# Design review: a minibinder for bacterial flavodoxin

The target was a bacterial flavodoxin.

Target sequence: MAKAIVIYGSTTGSTEELSGSVVEGLTEGGLEVTLKNVVDANVNELKDYEVIVLGSSTWEEGELQDDFIDFHDKMKDVSLTDKKSAVFGLGDSDGYPDTFCKAVDILEEKLKECGAKLIIEGLKIDGDIDDQASNKAKEWALKIAKSI

Starting binder sequence: NEDVRKIEKQQRQLARLAKVLKAHADKFPDIGKMYEEVEALLDRIASALARGLTEEAFKELFEEAKAIRKKARKVMRKVAAENKGVGFNANQ

All structures and binding changes described here were predicted by computation, not observed in experiments.

## Trial 1: K6R

Carrying K6R, the complex was predicted to be about as stable as the starting one, which remained the incumbent. In the binder's first helix, lysine and arginine both rested against the target's D94, suggesting that either long, positive side chain suited the spot. Binder R69 also gained a salt bridge to target D92, without evident benefit.

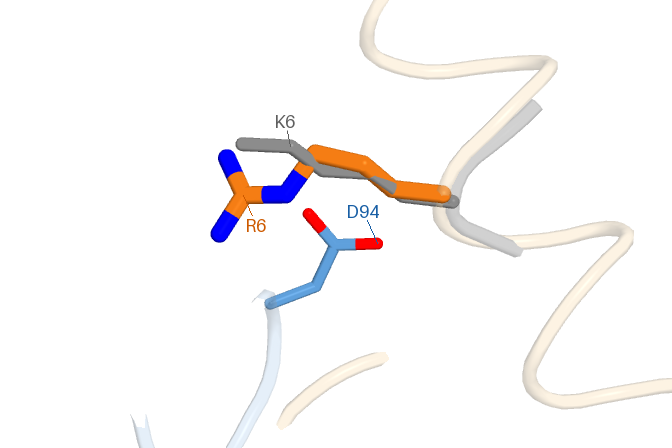
Binder change K6R beside target D94, with the old side chain in gray, the new one in orange and target residues in blue. Throughout, dashed lines are the polar contacts of just the one model drawn; the text follows the consensus of the predictions, so the two can differ.

## Trial 2: Q13F

Bearing Q13F, the binder was predicted to bind more strongly, and it became the incumbent. The glutamine in helix 1 had only grazed target D92, whereas phenylalanine lay against target T12 and W59. An aromatic ring probably suited the threonine methyl and tryptophan ring better than a polar amide could. Binder K9 also reached target G127, and binder R69 paired with target D92.

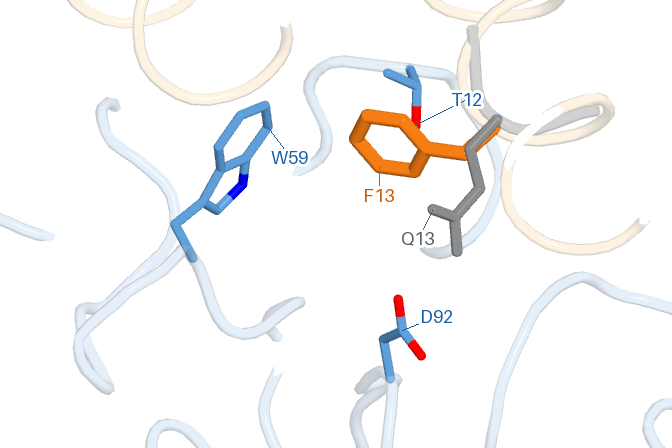
Binder change Q13F with target T12, W59 and D92.

## Trial 3: R16L and A90I

Together, R16L and A90I seemed to hurt predicted binding and were dropped. In helix 1, binder R16 had hydrogen-bonded to target S14 and formed salt bridges with target E17 and D128; leucine kept only a contact with target T12. In a binder loop, I90 still touched T12 but lacked the alanine's backbone hydrogen bond to target T11. Binder K9 and L17 also lost contacts. Either change could have been responsible, since both removed polar interactions.

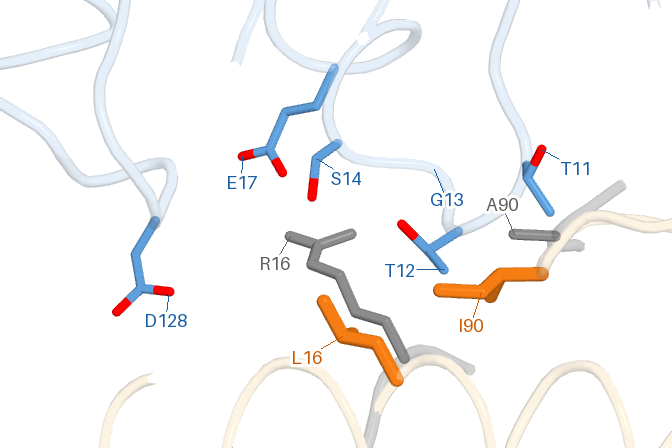
Binder changes R16L and A90I with target T11, T12, S14, E17 and D128.

## Trial 4: R5L

Applied to the incumbent, R5L disfavored binding in the model and was not kept. The arginine in helix 1 had formed a salt bridge with target D94, while leucine found no lasting partner. Binder F13 also shifted from target T12 and W59 toward D92 and G127. The lost bridge and displaced ring probably outweighed any relief from binder E2 no longer sitting near the like-charged D94.

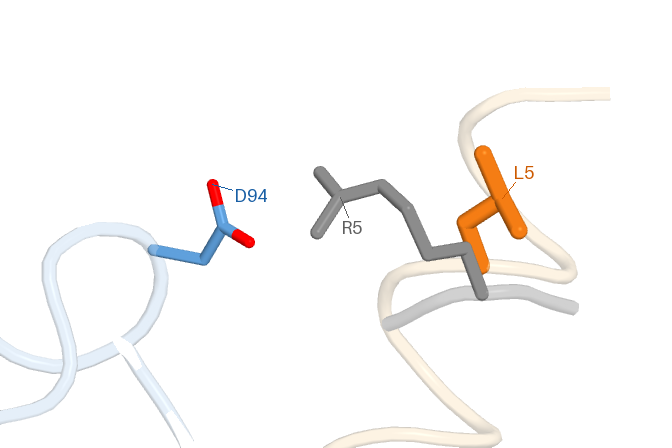
Binder change R5L with target D94.

## Trial 5: F62M and R69G

Once F62M and R69G were introduced, the predicted interaction weakened sharply, and the incumbent stayed. In helix 3, binder F62 had covered target D94 and G95, while binder R69 had paired with target D92 and leaned on Y96. The variant could not be placed reliably, so its contacts were unknown. Losing a ring, losing a charge or putting flexible glycine in a helix might each have contributed.

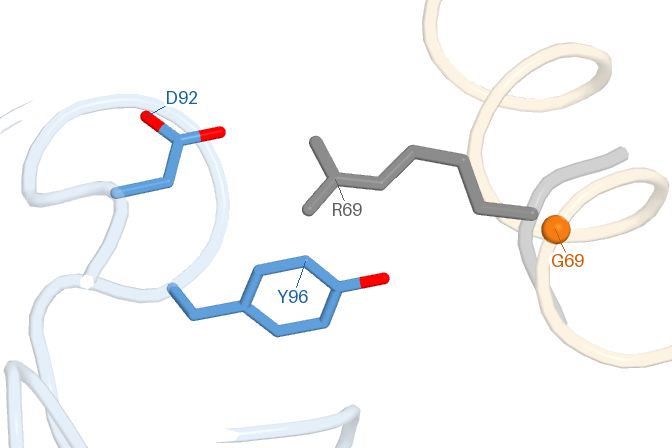
Binder change R69G with target D92 and Y96.

## Trial 6: R77W

With R77W, the modelled complex appeared far less stable than the incumbent, and the change was discarded. Tryptophan in helix 3 touched target D66 and I69 but could not reproduce the arginine's salt bridge to D66. Neighboring binder R73 also lost its packing against target E63 and its hydrogen bond to the L64 backbone. This acidic patch apparently valued charge over added nonpolar surface.

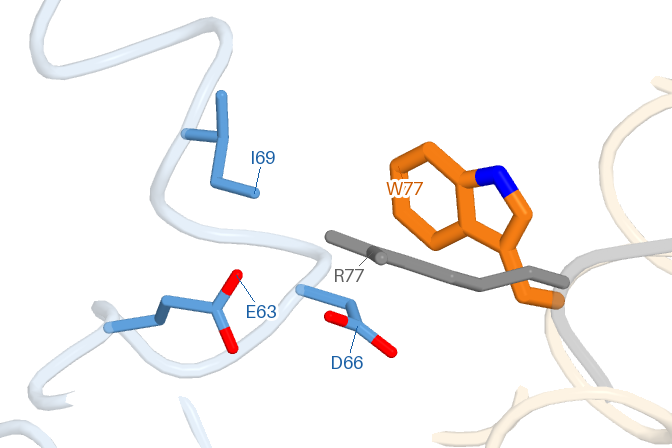
Binder change R77W with target E63, D66 and I69.

## Trial 7: R12H and F13Q

Bearing R12H and F13Q in helix 1, the binder was expected to bind less strongly, so neither was retained. Histidine touched target D128 as arginine had. Glutamine gave up the ring's contacts with target T12 and W59 and merely brushed D92. Since this reversed trial 2, F13Q was the likelier cause, although R12H was never tested alone. New contacts from binder R16 to the target's T12 backbone and binder R73 to target E60 did not compensate.

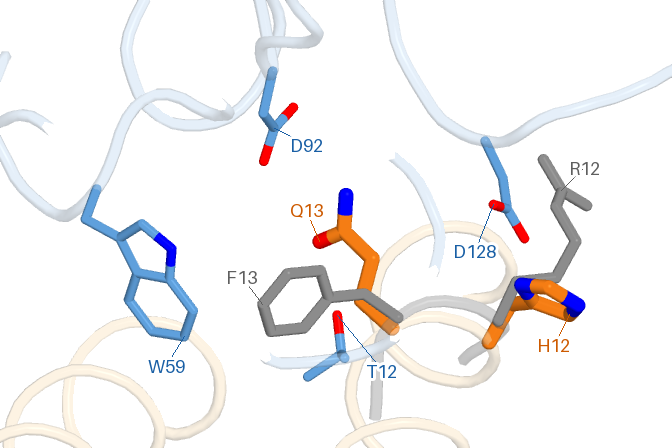
Binder changes F13Q and R12H with target T12, W59, D92 and D128.

## Trial 8: R69K and K70R

The pairing of R69K and K70R seemed to help predicted binding, and both joined Q13F in the new incumbent. In helix 3, binder K69 preserved the salt bridge to target D92 but gave up contact with Y96. Binder K70 had scarcely reached target E60, whereas arginine formed salt bridges with both E60 and E61, and binder R73 also settled against that E60. Arginine's longer reach and broad charged tip offered a plausible explanation, but the two changes were not separated.

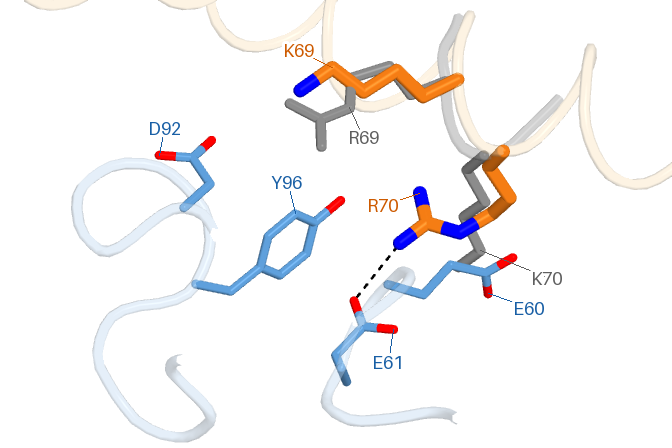
Binder changes R69K and K70R with target E60, E61, D92 and Y96.

## Trial 9: F62L

Applied to the incumbent, F62L strongly disfavored predicted binding and was rejected. The phenylalanine in helix 3 had rested on target D94 and G95, but leucine made no persistent contact. Glycine leaves its backbone exposed, and a flat ring probably covered that surface in a way the shorter, branched leucine could not. The methionine in trial 5 had also lacked a ring.

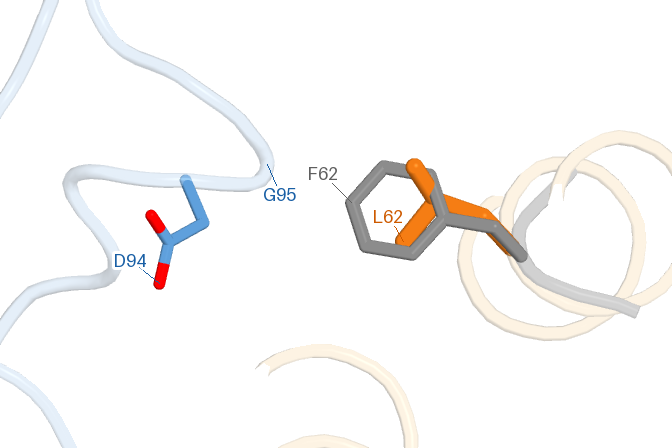
Binder change F62L with target D94 and G95.

## Trial 10: K69E and R73Q

Once K69E and R73Q were introduced in helix 3, the computed interaction became much weaker, and the pair was dropped. Binder E69 lost the salt bridge to target D92 and only skimmed W59 and Y96. Binder R73 had bridged target E60, E63 and D66, hydrogen-bonded to the L64 backbone and lain against W59. Glutamine retained only the W59 contact and a hydrogen bond to D66. Binder Q10, V20 and R70 lost contacts too. Removing positive charge and adding negative charge probably suited this acidic surface poorly, though each change's share was unknown.

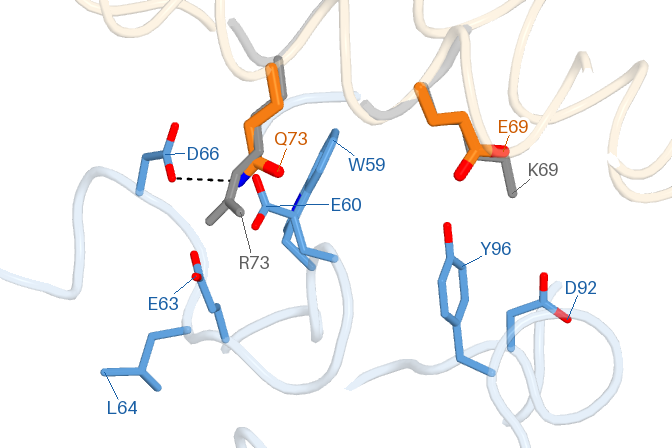
Binder changes R73Q and K69E with target W59, E60, E63, L64, D66, D92 and Y96.

## Trial 11: R16L and R73V

Carrying R16L and R73V, the complex was predicted to be much less stable, leaving the incumbent in place. Binder R16 had tied helix 1 to target S14 and E17, and binder R73 had tied helix 3 to target E60, E63 and D66. Neither nonpolar replacement could form such salt bridges or side-chain hydrogen bonds. That was a plausible cause, but the model gave no dependable arrangement to inspect.

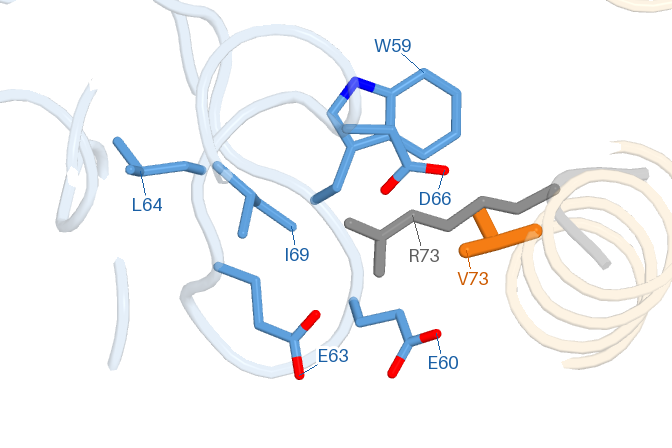
Binder change R73V with target W59, E60, E63, L64 and D66.

## Trial 12: K6N

With the K6N substitution, the binder was predicted to bind far less strongly, and lysine was retained. The contact between helix 1 and target D94 had looked modest, yet the variant's position on the target became uncertain. Since arginine had been tolerated here, length, positive charge or both may have mattered. Asparagine also tends to destabilize helices. The contacts alone did not explain so large a loss.

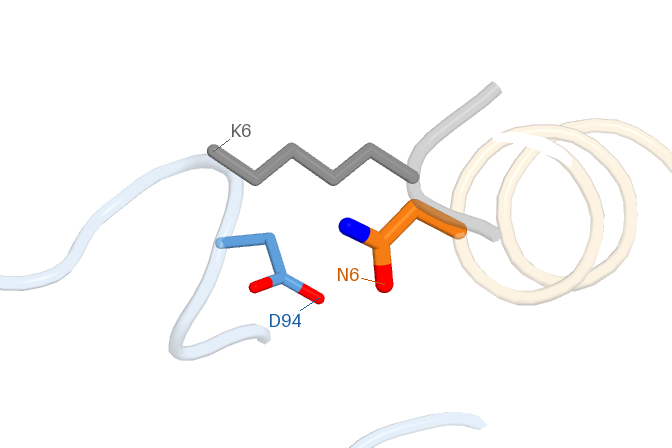
Binder change K6N with target D94.

## Trial 13: R70Y and F88M

R70Y with F88M seemed to hurt binding in the prediction, and neither was carried forward. Tyrosine in helix 3 leaned on target E60 but lost the salt bridges to E60 and E61. In the binder loop, F88 had only grazed target S10 and T11, and methionine made no consistent contact. The lost bridges looked the likelier cause, though neither change was isolated.

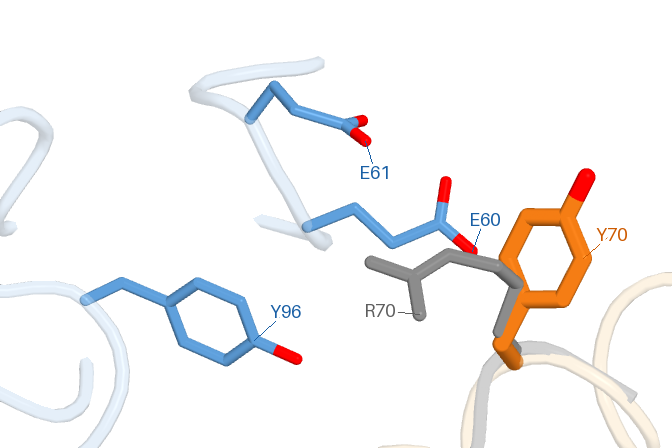
Binder change R70Y with target E60, E61 and Y96.

## Trial 14: F13Q

Applied alone to the incumbent, F13Q heavily disfavored modelled binding, so phenylalanine stayed. Contacts from helix 1 to target T12 and W59 gave way to glancing ones with D92 and G127. Binder R70 also lost its salt bridges to target E60 and E61. Together with trial 2, this suggested that the ring both added packing and helped seat the wider interface.

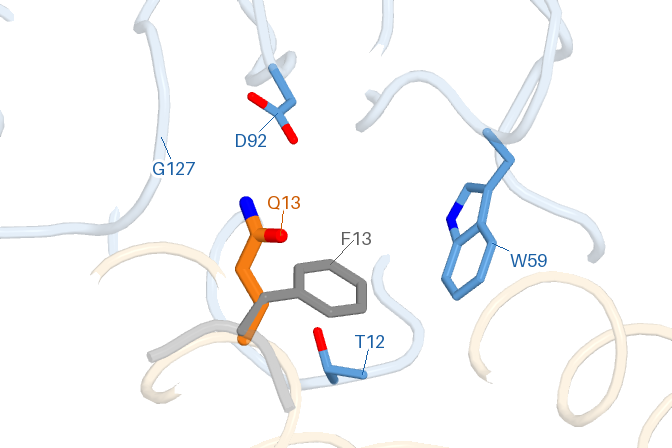
Binder change F13Q with target T12, W59, D92 and G127.

## Trial 15: R16L and R73I

Once R16L and R73I were introduced, the predicted interaction weakened greatly, and both were discarded. Binder L16 exchanged the bonds to target S14 and E17 for contact with T12. Binder I73 still touched target W59, E60 and D66, but without salt bridges or the hydrogen bond to L64. Binder R77 picked up a bridge to target E60 as binder R70 lost its own, and binder K9 and V20 lost contacts. Nonpolar packing apparently could not replace the two arginines' polar interactions.

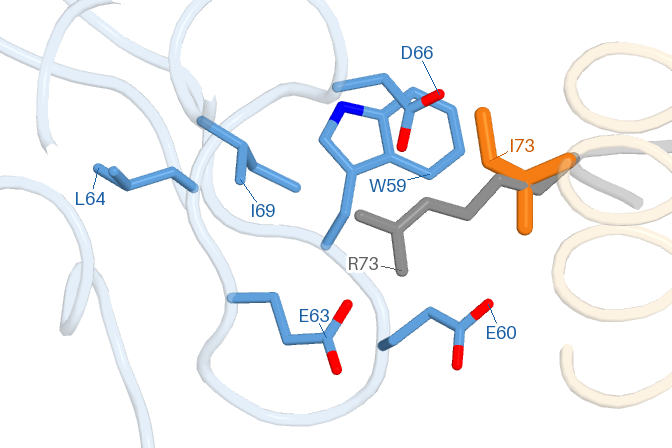
Binder change R73I with target W59, E60, E63, L64 and D66.

## Trial 16: L17W

Carrying L17W, the modelled complex appeared about as stable as the incumbent, which was kept. Leucine in helix 1 had touched target T12, and tryptophan extended this to T11 and W59. However, binder F13 moved off T12 and W59 toward target D92, G127 and D128, and binder R73 lost its hydrogen bond to target L64. The two binder rings seemed to compete for one patch, so gains and losses may have canceled.

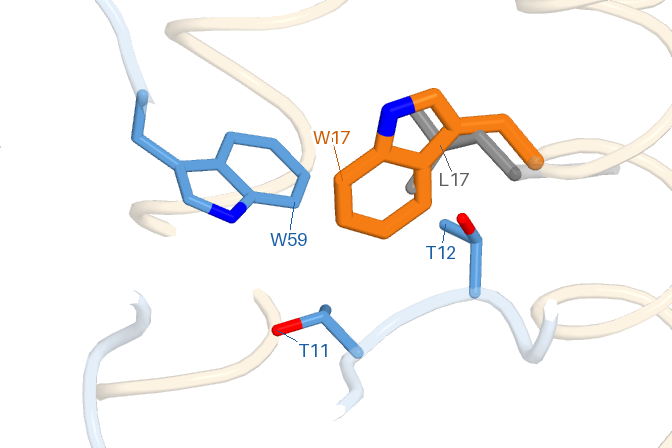
Binder change L17W with target T11, T12 and W59.

## Trial 17: E60K

Bearing E60K, the binder was predicted to bind with essentially unchanged strength, and the change was not adopted. At the binder's position 60, in helix 3, neither glutamate nor lysine maintained contact with the target. Extra positive charge apparently offered little without an acidic partner within reach.

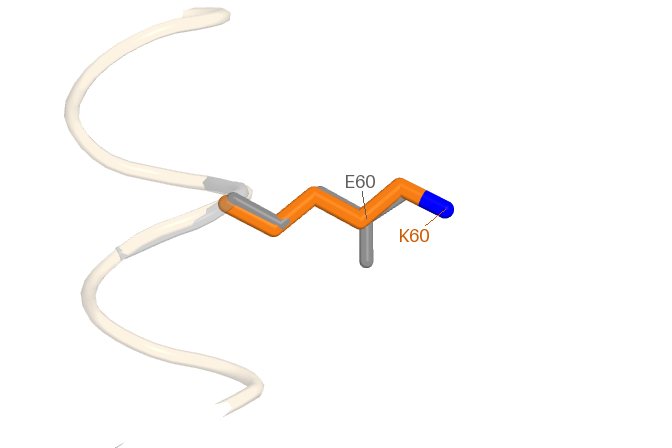
Binder change E60K, with no target residue near enough to be drawn.

## Trial 18: R16F and F88I

R16F with F88I seemed to hurt predicted binding severely, and the incumbent stood. Phenylalanine in helix 1 could not supply the arginine's hydrogen bond to target S14 or salt bridge to E17. Binder F88, in the loop, had made only faint contact with target S10 and T11. No trustworthy bound arrangement emerged, so attributing the loss to position 16 remained an inference.

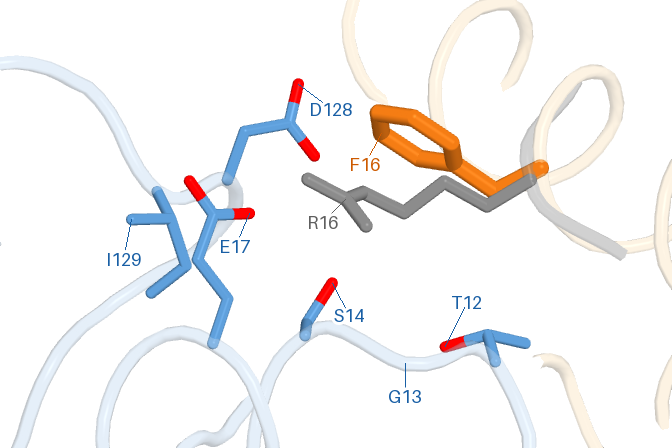
Binder change R16F with target T12, S14, E17 and D128.

## The final design and what the target favored

The best design came from trial 8 and carried Q13F, R69K and K70R. It was predicted to bind far better than the starting design, with a confidently modelled interface.

Final binder sequence: NEDVRKIEKQQRFLARLAKVLKAHADKFPDIGKMYEEVEALLDRIASALARGLTEEAFKELFEEAKAIKRKARKVMRKVAAENKGVGFNANQ

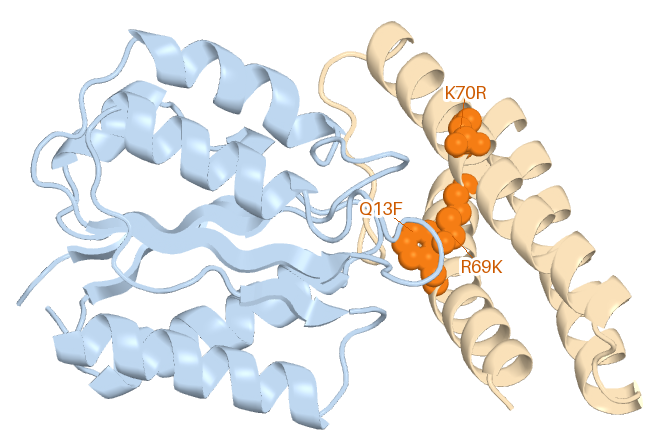
The whole final complex, with the target in pale blue, the binder in pale orange and side chains that differ from the start as orange spheres.

The predictions favored long, positive binder side chains placed directly against the target's acidic residues. In helix 1, these were R5 and a lysine or arginine at position 6 beside target D94, and R16 at target S14 and E17. In helix 3, they were lysine or arginine at position 69 for target D92, R70 for E60 and E61, R73 for E60, E63 and D66, and R77 for E63 and D66. Positions 5, 6 and 77 were tested singly, while the evidence for 16, 69, 70 and 73 came from paired changes. Binder K9, Q10 and K66 also made polar contacts with the target's D92 to G95 loop, but were never varied.

The predictions also favored two aromatic rings on the binder: F13 against target T12 and W59, and F62 over target D94 and G95. They argued against replacing those rings with glutamine and leucine, respectively, and against trading salt-bridging residues for neutral or acidic ones, even where packing survived. More bulk at binder position 17 and positive charge away from the interface brought no predicted gain.